Side-chain swaps in a nanobody designed against a sea anemone SCP domain

The target was an SCP domain-containing protein from Nematostella vectensis.

Target sequence: MPPLKWDLGLQQAAETWVQHLHATRKLFADPNNKNMGESRYFNTSKSRKYLCVAAVDSWYFQIDKYAKRGYCSRPPYHGDYSIADFVQLMWKNTKDVGIAISGDYVVARFAPRGNIPGQVAANVNCPLLP

Starting nanobody, numbered sequentially rather than by an antibody scheme: EVQLVESGGGLVQTGDSLRLSCAASGSGFELYTLAWFRQAPGKQRELVARVLADGSTNYADFAKVRFTISRDTAKQTVYLQMSSLRPEDTAVYYCAVRYLIEPYWGQGTQVTVSS

The two are predicted to dock like this:
């Protein structure tokens, strides 16, 4: 999987949404986002020291459910809510990412967006990663 | 970026204990997910254990009772303490780290357990 490149426009979009999540104290998808991948995280730990790493870990470790369902061998048509963040994180055609933090909230935006129905098999392989 | 150097492998007897060490270069060690993998002859590389930045751990089923992963942030080192070793634990053991989704691999250290 090629590395993701940081994109300032995606970061600014993430910043706008994460500030809204922080202000409303709710974790939910941006209803006005039509064209970017989006992952969200709320920190329940006492420390915010590792917030970005904790967010990415929470999205990555959806691989446990993905693998347990046999999807590493037989990819699904579409990633449901419980695996969608992993599917986006591993999406081969996604090239760019931007992440923003406000309080205990983290939002990531991805482009081109992943988790396109019918395209999971072409874009997601289970990695051998720690 | 990140270089990993394993040590502590060798030839041991069934029932012995062995501690593997892996020293990491670079900054940001406290942010890494750290792991040990192994690869036996003719088999695919498999996870043995991992420890996340927050200190939580995951173990393969074969490792849950007999192996312990730990880290020393001051020394930038991850350890695998192996006890009650069996011939089937014979493999090359690889240190691995992940920063976000970027993996880095060590060269491996051979562990051979004789009957």
């Amino acid at each position: 999987m090629p590395p993701l490149k940081w994109d300032l426009g995606l970061q600014q979009a993430a910043e706008t949404w994460v500030q809204h999540l922080h202000a409303t104290r709710k974790l939910f998808a941006d209803p006005n986002n039509k064209n970017m991948g989006e992952s969200r995280y709320f920190n329940t730990s006492k420390s915010r020291k590792y917030l970005c790493v904790a967010a990415v870990d929470s999205w990555y470790f959806q691989i446990d459910k993905y693998a347990k369902r046999g999807y590493c061998s037989r990819p699904p048509y579409h990633g449901d809510y419980s695996i969608a963040d992993f599917v986006q994180l591993m999406w081969k055609n996604t090239k760019d990412v931007g992440i923003a933090i406000s309080g205990d909230y983290v939002v990531a935006r991805f482009a081109p967006r992943g988790n396109i129905p019918g395209q999971v098999a072409a874009n997601v392989n289970c990695p051998l990663l720690p | 970026e990140v270089q990993l150097v394993e040590s502590g492998g060798g030839l041991v007897q069934t029932g012995d204990s062995l501690r593997l060490s892996c020293a990491a270069s670079g900054s940001g060690f406290e942010l890494y997910t750290l792991a040990w993998f192994r690869q036996a002859p003719g088999k695919q590389r498999e996870l043995v254990a991992r420890v996340l930045a927050d200190g939580s751990t995951n173990y393969a089923d074969f490792a849950k009772v007999r192996f312990t992963i730990s880290r020393d942030t001051a020394k930038q080192t991850v350890y695998l303490q192996m006890s009650s070793l069996r011939p089937e634990d014979t493999a090359v053991y690889y240190c691995a780290v992940r920063y976000l989704i970027e993996p880095y691999w060590g060269q491996g250290t051979q562990v051979t357990v004789s009957s």

All structures and all gains or losses in binding were computed, and none was checked by experiment.

The first candidate carried E30S+L31Y+T33D in the nanobody's CDR1. E30 had formed a salt bridge with target K49 and lain against Y50, L31 had touched target Y50 and V53, and T33 had met the target's terminal P130. The candidate underperformed the start badly in silico and could not be placed reliably on the target. Losing the salt bridge may have contributed, as may putting a carboxylate near target D57.

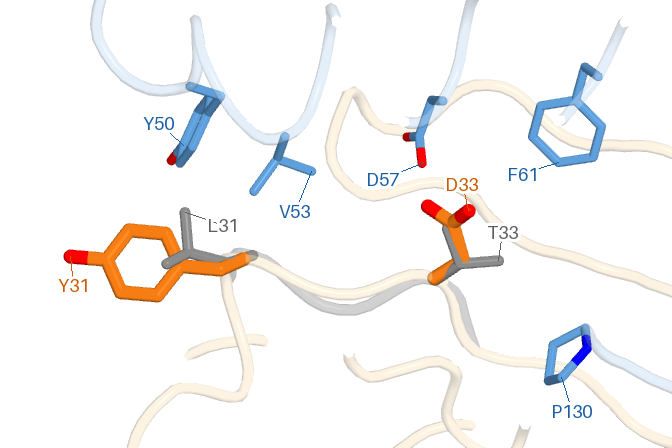
L31Y and T33D overlaid on the earlier pose near target Y50, V53, D57 and P130, with old side chains gray, new ones orange and target residues blue. Here and below, any dashes link polar atoms that lie close in one sampled model; some don't hold up in repeat predictions, and the text doesn't count them.

L52V+R98H+E102T was also made from the start. L52 in CDR2 had rested on target D57 and F61, while E102 in CDR3 had no stable partner. R98, also in CDR3, had paired with target D57, lain against Y60, L129 and P130, and hydrogen-bonded to the P130 backbone. Predicted affinity decreased, and the binding mode became uncertain. Histidine is shorter than arginine and mostly neutral, so it probably could not maintain that network.

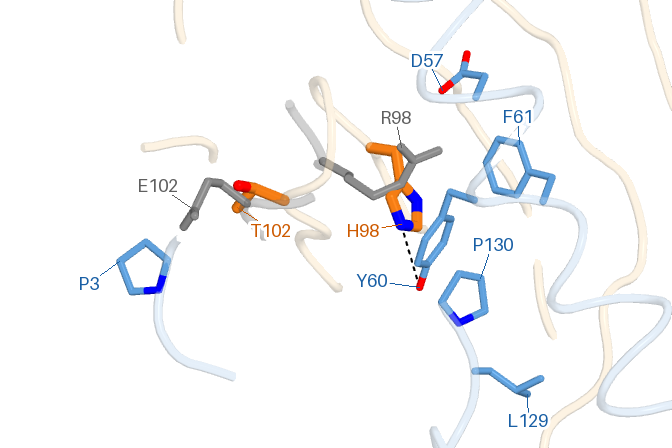
R98H and E102T beside target D57, Y60, L129 and P130.

In L31Y+I101G, the CDR1 leucine next to target Y50 and V53 was swapped together with a CDR3 isoleucine that had touched target M1, L89 and M90. The pair was predicted to be harmful. Y31 kept both of the leucine's partners, but G101 made no lasting contact, and framework residues F37 and R45 lost target L128. Leaving a hydrophobic patch uncovered was the likelier cause.

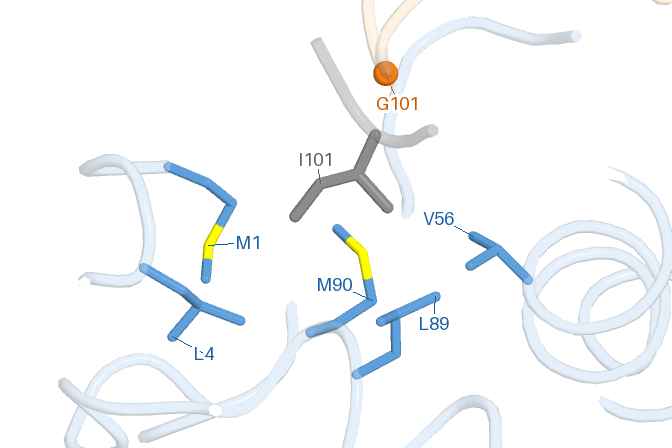
I101G beside target M1, L89 and M90.

L31Y+N58R combined the same swap beside target Y50 and V53 with one at a CDR2 asparagine that had no regular contact. It outperformed the start in silico and became the best design so far. Y31 again lay on target Y50 and V53, and R58 formed a salt bridge with target D64. Either swap could have supplied the gain, but the result pointed to I101G as the liability in the preceding candidate.

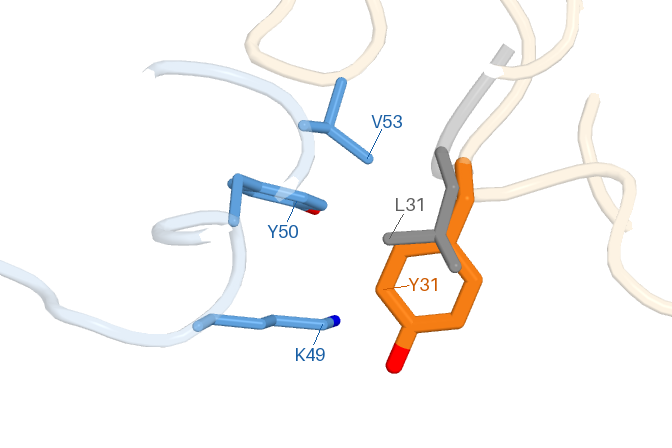
L31Y beside target K49, Y50 and V53.

L52T+D54E+L100W was built on that design, in which L52 had touched target F61, D54 in CDR2 had touched target Y50, and L100 in CDR3 had lain on the target's helical V53 and V56. Predicted affinity increased, and all three swaps were carried into the new best design so far. W100 reached target L4, V56, L89 and I99, suggesting that the indole filled a hydrophobic pocket too deep for leucine. The longer E54 added a hydrogen bond to target S45. T52 only grazed target D57 and F61, while binder T33 gained a hydrogen bond to D57. The share of each swap could not be separated.

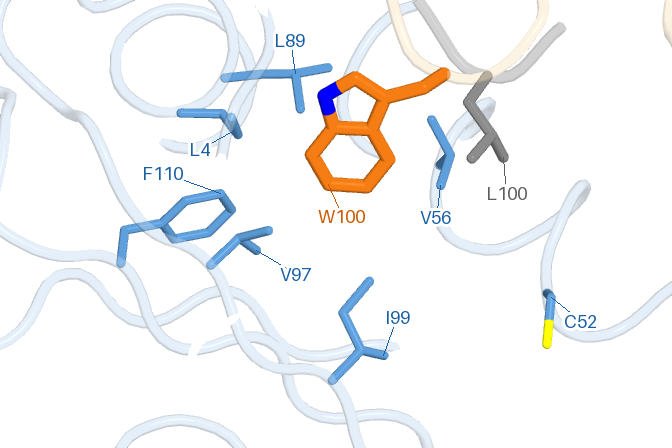
L100W among target L4, V56, L89, V97 and I99.

T33V+E102V replaced a threonine that had hydrogen-bonded to target D57 and touched F61, along with the unpartnered CDR3 glutamate. It was predicted to be harmless but no improvement, and was not kept. V33 lay against target F61 and P130, and V102 brushed target L129. Valine is close to threonine in shape, so its nonpolar contacts may have offset the lost hydrogen bond.

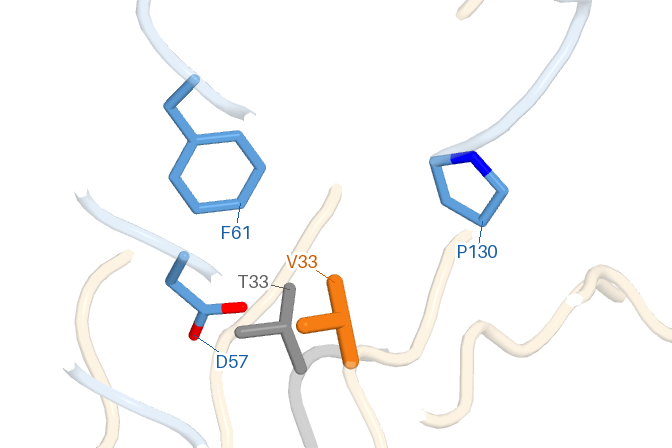
T33V beside target D57, F61 and P130.

R50K+W100L altered a CDR2 arginine that had lain on target F61 and paired with D64, as well as the tryptophan in the pocket. Predicted affinity fell sharply. K50 kept the charge but lost the salt bridge and scarcely reached target F61 and P130, while L100 retreated to target V53 and V56. Lysine lacks the flat guanidinium group that can both lie on a ring and engage a carboxylate, which may have compounded the emptying of the pocket.

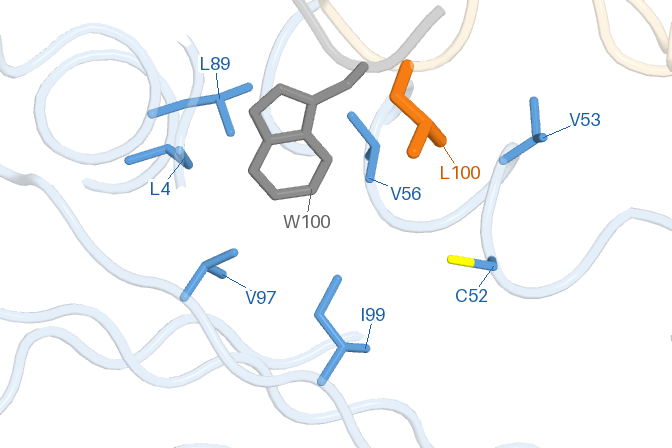
W100L with target L4, V53, V56, L89 and I99.

R50L+E54I+R58N changed three charged CDR2 residues. R50 and R58 had both paired with target D64, and E54 had engaged target S45 and Y50. The candidate was far inferior by the score, with no dependable pose. Removing both arginines left D64 without either counter-charge, a plausible cause, although isoleucine also could not have kept the hydrogen bond to S45.

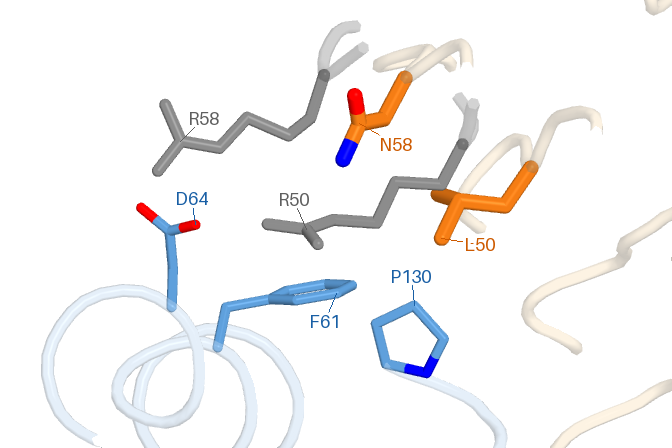
R50L and R58N near target F61, D64 and P130.

R50Y+R98A+I101T involved the arginines paired with target D64 and D57, and the isoleucine covering target M1, L89 and M90. The combination was predicted to be very harmful, and no trustworthy complex emerged. Neither tyrosine nor alanine can form a salt bridge, and threonine offers less nonpolar surface than isoleucine, so several anchors were probably weakened at once.

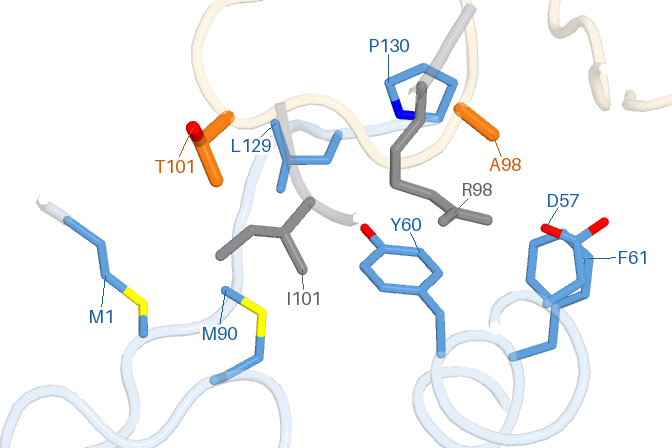
R98A and I101T overlaid on the earlier pose near target M1, D57, Y60, M90 and P130.

In Y31L+E54G+W100L, Y31 had touched target K49 and Y50, E54 had met target S45 and Y50, and W100 had occupied the pocket. The candidate underperformed the best design so far in silico. L31 lay on target Y50 and V53, G54 had no partner, and L100 again reached only target V53 and V56. Each replacement was smaller, and the loss probably reflected less buried surface.

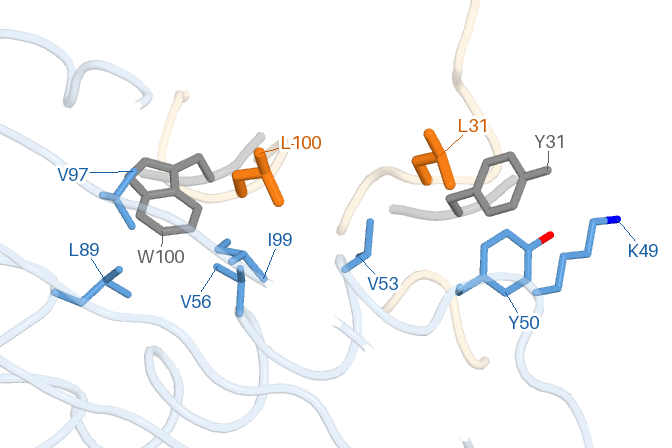
W100L and Y31L with target K49, Y50, V53, V56, L89 and I99.

Y31K+A53E+E54Y swapped three nanobody residues that had all bordered target Y50, with Y31 also touching K49 and E54 bonding to S45. Predicted affinity decreased. K31 and E53 still met target Y50, but Y54 found no steady partner. With the tryptophan untouched, this suggested that the loops around Y50 mattered in their own right, perhaps through the lost hydrogen bond or the placing of a lysine near target K49.

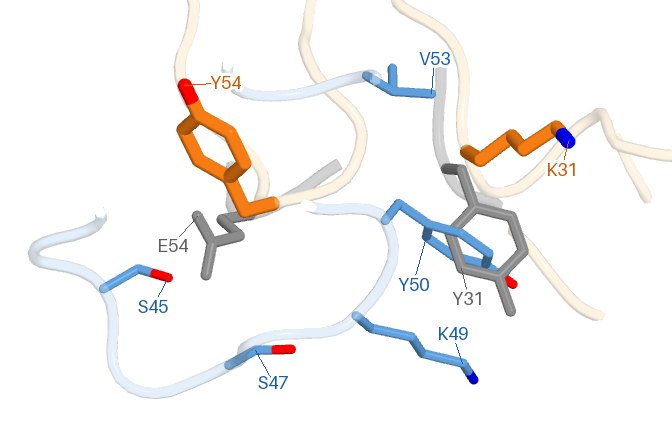
Y31K and E54Y near target S45, K49, Y50 and V53.

S56K+E102V changed a CDR2 serine and a CDR3 glutamate, neither of which had held a target residue. Predicted affinity was essentially unchanged, and the swaps were not retained. K56 remained free, and V102 again just skimmed target L129. Both positions seemed peripheral enough to tolerate a change of charge.

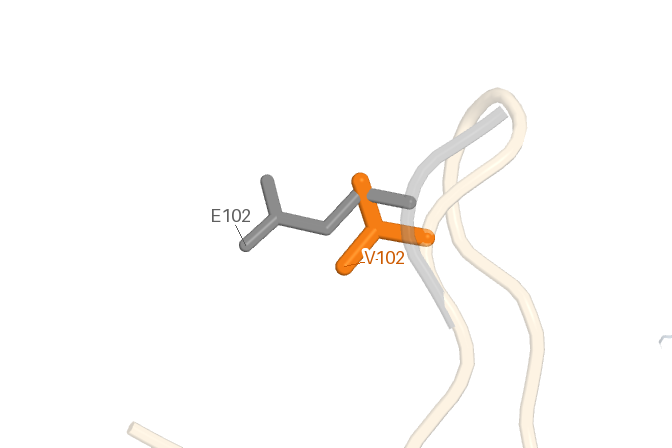
E102V, with no target residue close enough to be drawn.

Y32H+R58S+R98P replaced a CDR1 tyrosine lying on target V53, one of the arginines paired with target D64, and the arginine linking target D57 to P130. It underperformed heavily in silico, and its position on the target was unresolved. Proline could make none of R98's polar contacts and may also have distorted CDR3, which made it the leading suspect.

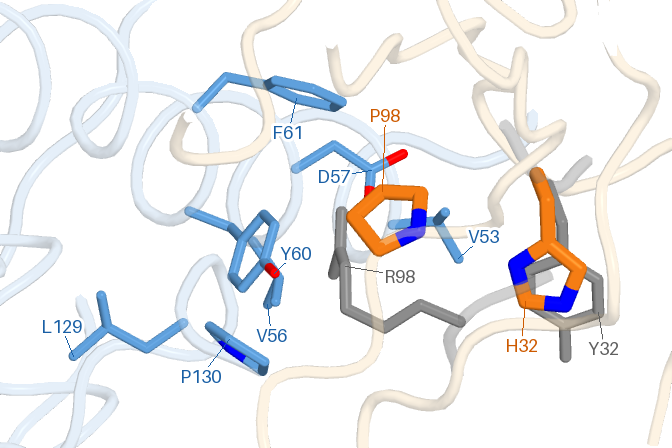
R98P and Y32H near target V53, D57, Y60 and P130.

E54N+W100L revisited the glutamate at target S45 and Y50 and the tryptophan against target L4, V56, L89 and I99. The pair was predicted to be harmful. N54 made only glancing contact with target Y50 and A54, and L100 once more stopped at target V53 and V56. Every return to leucine had lowered predicted affinity, consistent with a preference for a larger side chain, although none was made alone.

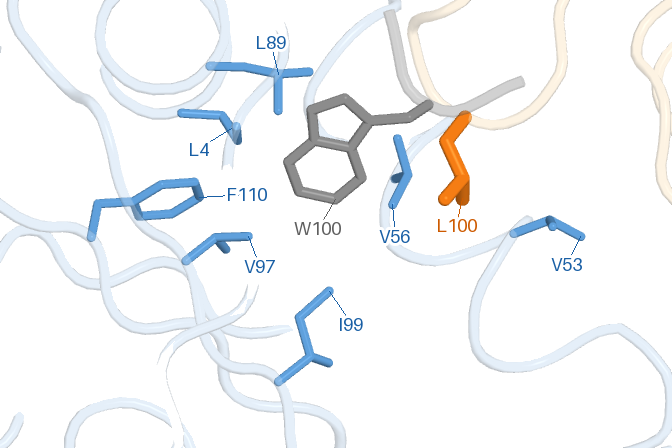
W100L with target L4, V53, V56, L89 and I99.

R50S+R98Y replaced only the arginines that had paired with target D64 and D57 and lain against F61 and Y60. Predicted affinity dropped steeply, and no credible pose was found. At least one of the two therefore appeared essential, probably because this acidic, aromatic helix face needs positive charge as well as bulk.

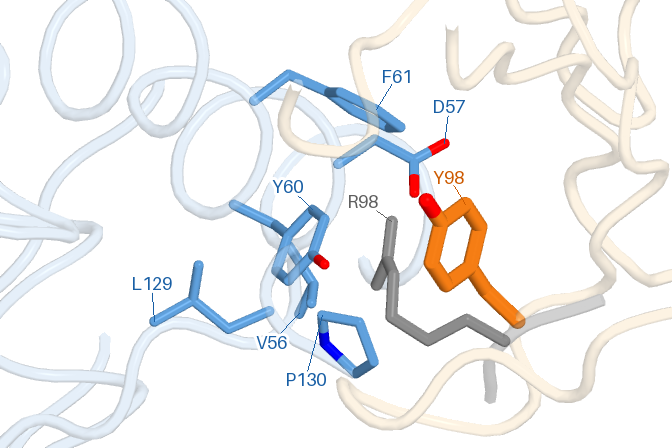
R98Y near target D57, Y60, L129 and P130.

In Y31F+T52F+V97M, Y31 had lain on target K49 and Y50, T52 had grazed target D57 and F61, and V97 in CDR3 had just reached target P130. The candidate was inferior by the score. F31 and M97 kept much the same contacts as their predecessors, and F52 pressed more fully on target D57 and F61. Binder T33, however, lost both those partners, and Y32 lost target V53. The new ring may have crowded T33, though the contacts did not settle the cause.

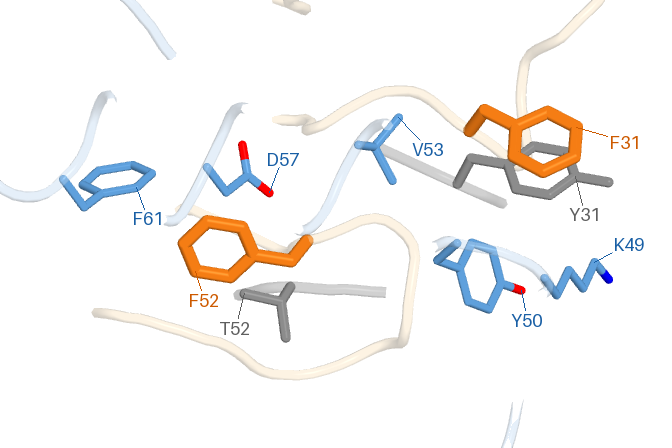
Y31F and T52F beside target K49, Y50, D57 and F61.

Y32S+A35G+R58N shortened two CDR1 residues that had touched target V53 and P130, respectively, and restored asparagine where R58 had paired with target D64. Predicted affinity increased, and this became the best design so far. S32 and G35 retained only faint contact, and N58 had none. Elsewhere, binder T33 gained target P130, T52 gained F61, and R98 regained L129. The smaller residues may have let the loops settle, but the same contacts had appeared in candidates that did not improve, so they did not explain the gain. The R58 salt bridge was apparently dispensable while R50 still served D64.

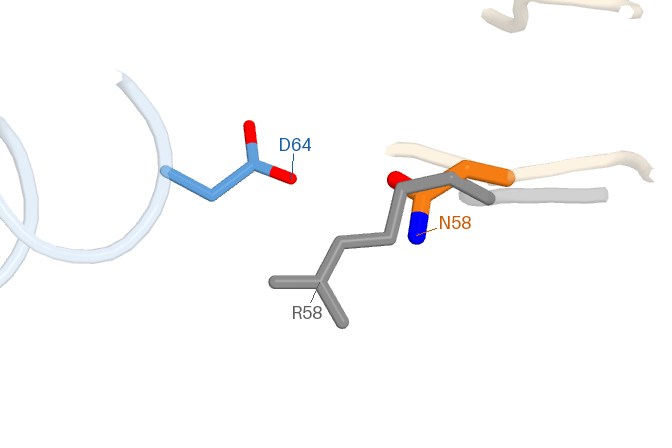
R58N beside target D64.

This design was the best overall. It carried L31Y+Y32S+A35G+L52T+D54E+L100W, had a confidently modelled interface, and far outperformed the start in silico.

Final nanobody sequence: EVQLVESGGGLVQTGDSLRLSCAASGSGFEYSTLGWFRQAPGKQRELVARVTAEGSTNYADFAKVRFTISRDTAKQTVYLQMSSLRPEDTAVYYCAVRYWIEPYWGQGTQVTVSS

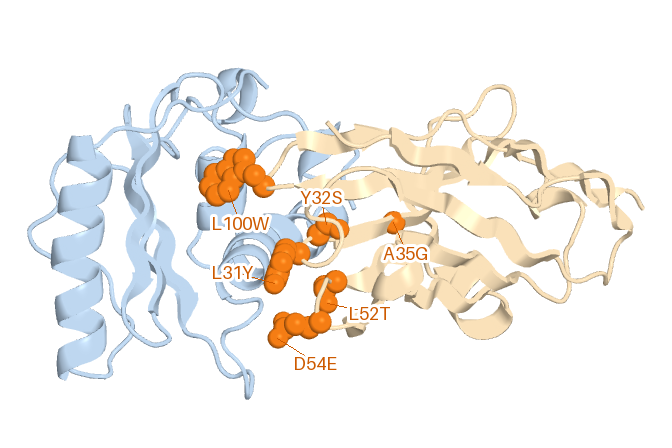
The final complex, with the target pale blue, the nanobody pale orange and side chains that differ from the start as orange spheres.

Taken together, the predictions favored arginine at nanobody positions 50 and 98, facing target D64 and F61 in the first case and D57, Y60 and P130 in the second. They favored tryptophan at 100, in the pocket formed by target L4, V56, L89, V97 and I99, and a hydrophobic isoleucine at 101, against target L89 and M90. Around target S45, K49 and Y50, the best design used glutamate at 30 and 54 and tyrosine at 31. The target's L128 to P130 tail was held by nanobody F37, R45, A96, P103 and W105, which were never varied.

Small side chains suited nanobody positions 32, 33, 35 and 52, whereas 56 and 102 appeared permissive and 58 did not need a charge. The predictions disfavored replacing R50 or R98, even with lysine at 50, shrinking W100 or I101, and giving up E54, and more tentatively aspartate at 33 or a bulky ring at 52. Because every candidate combined swaps, these preferences remained inferences, firmest where the same pattern recurred.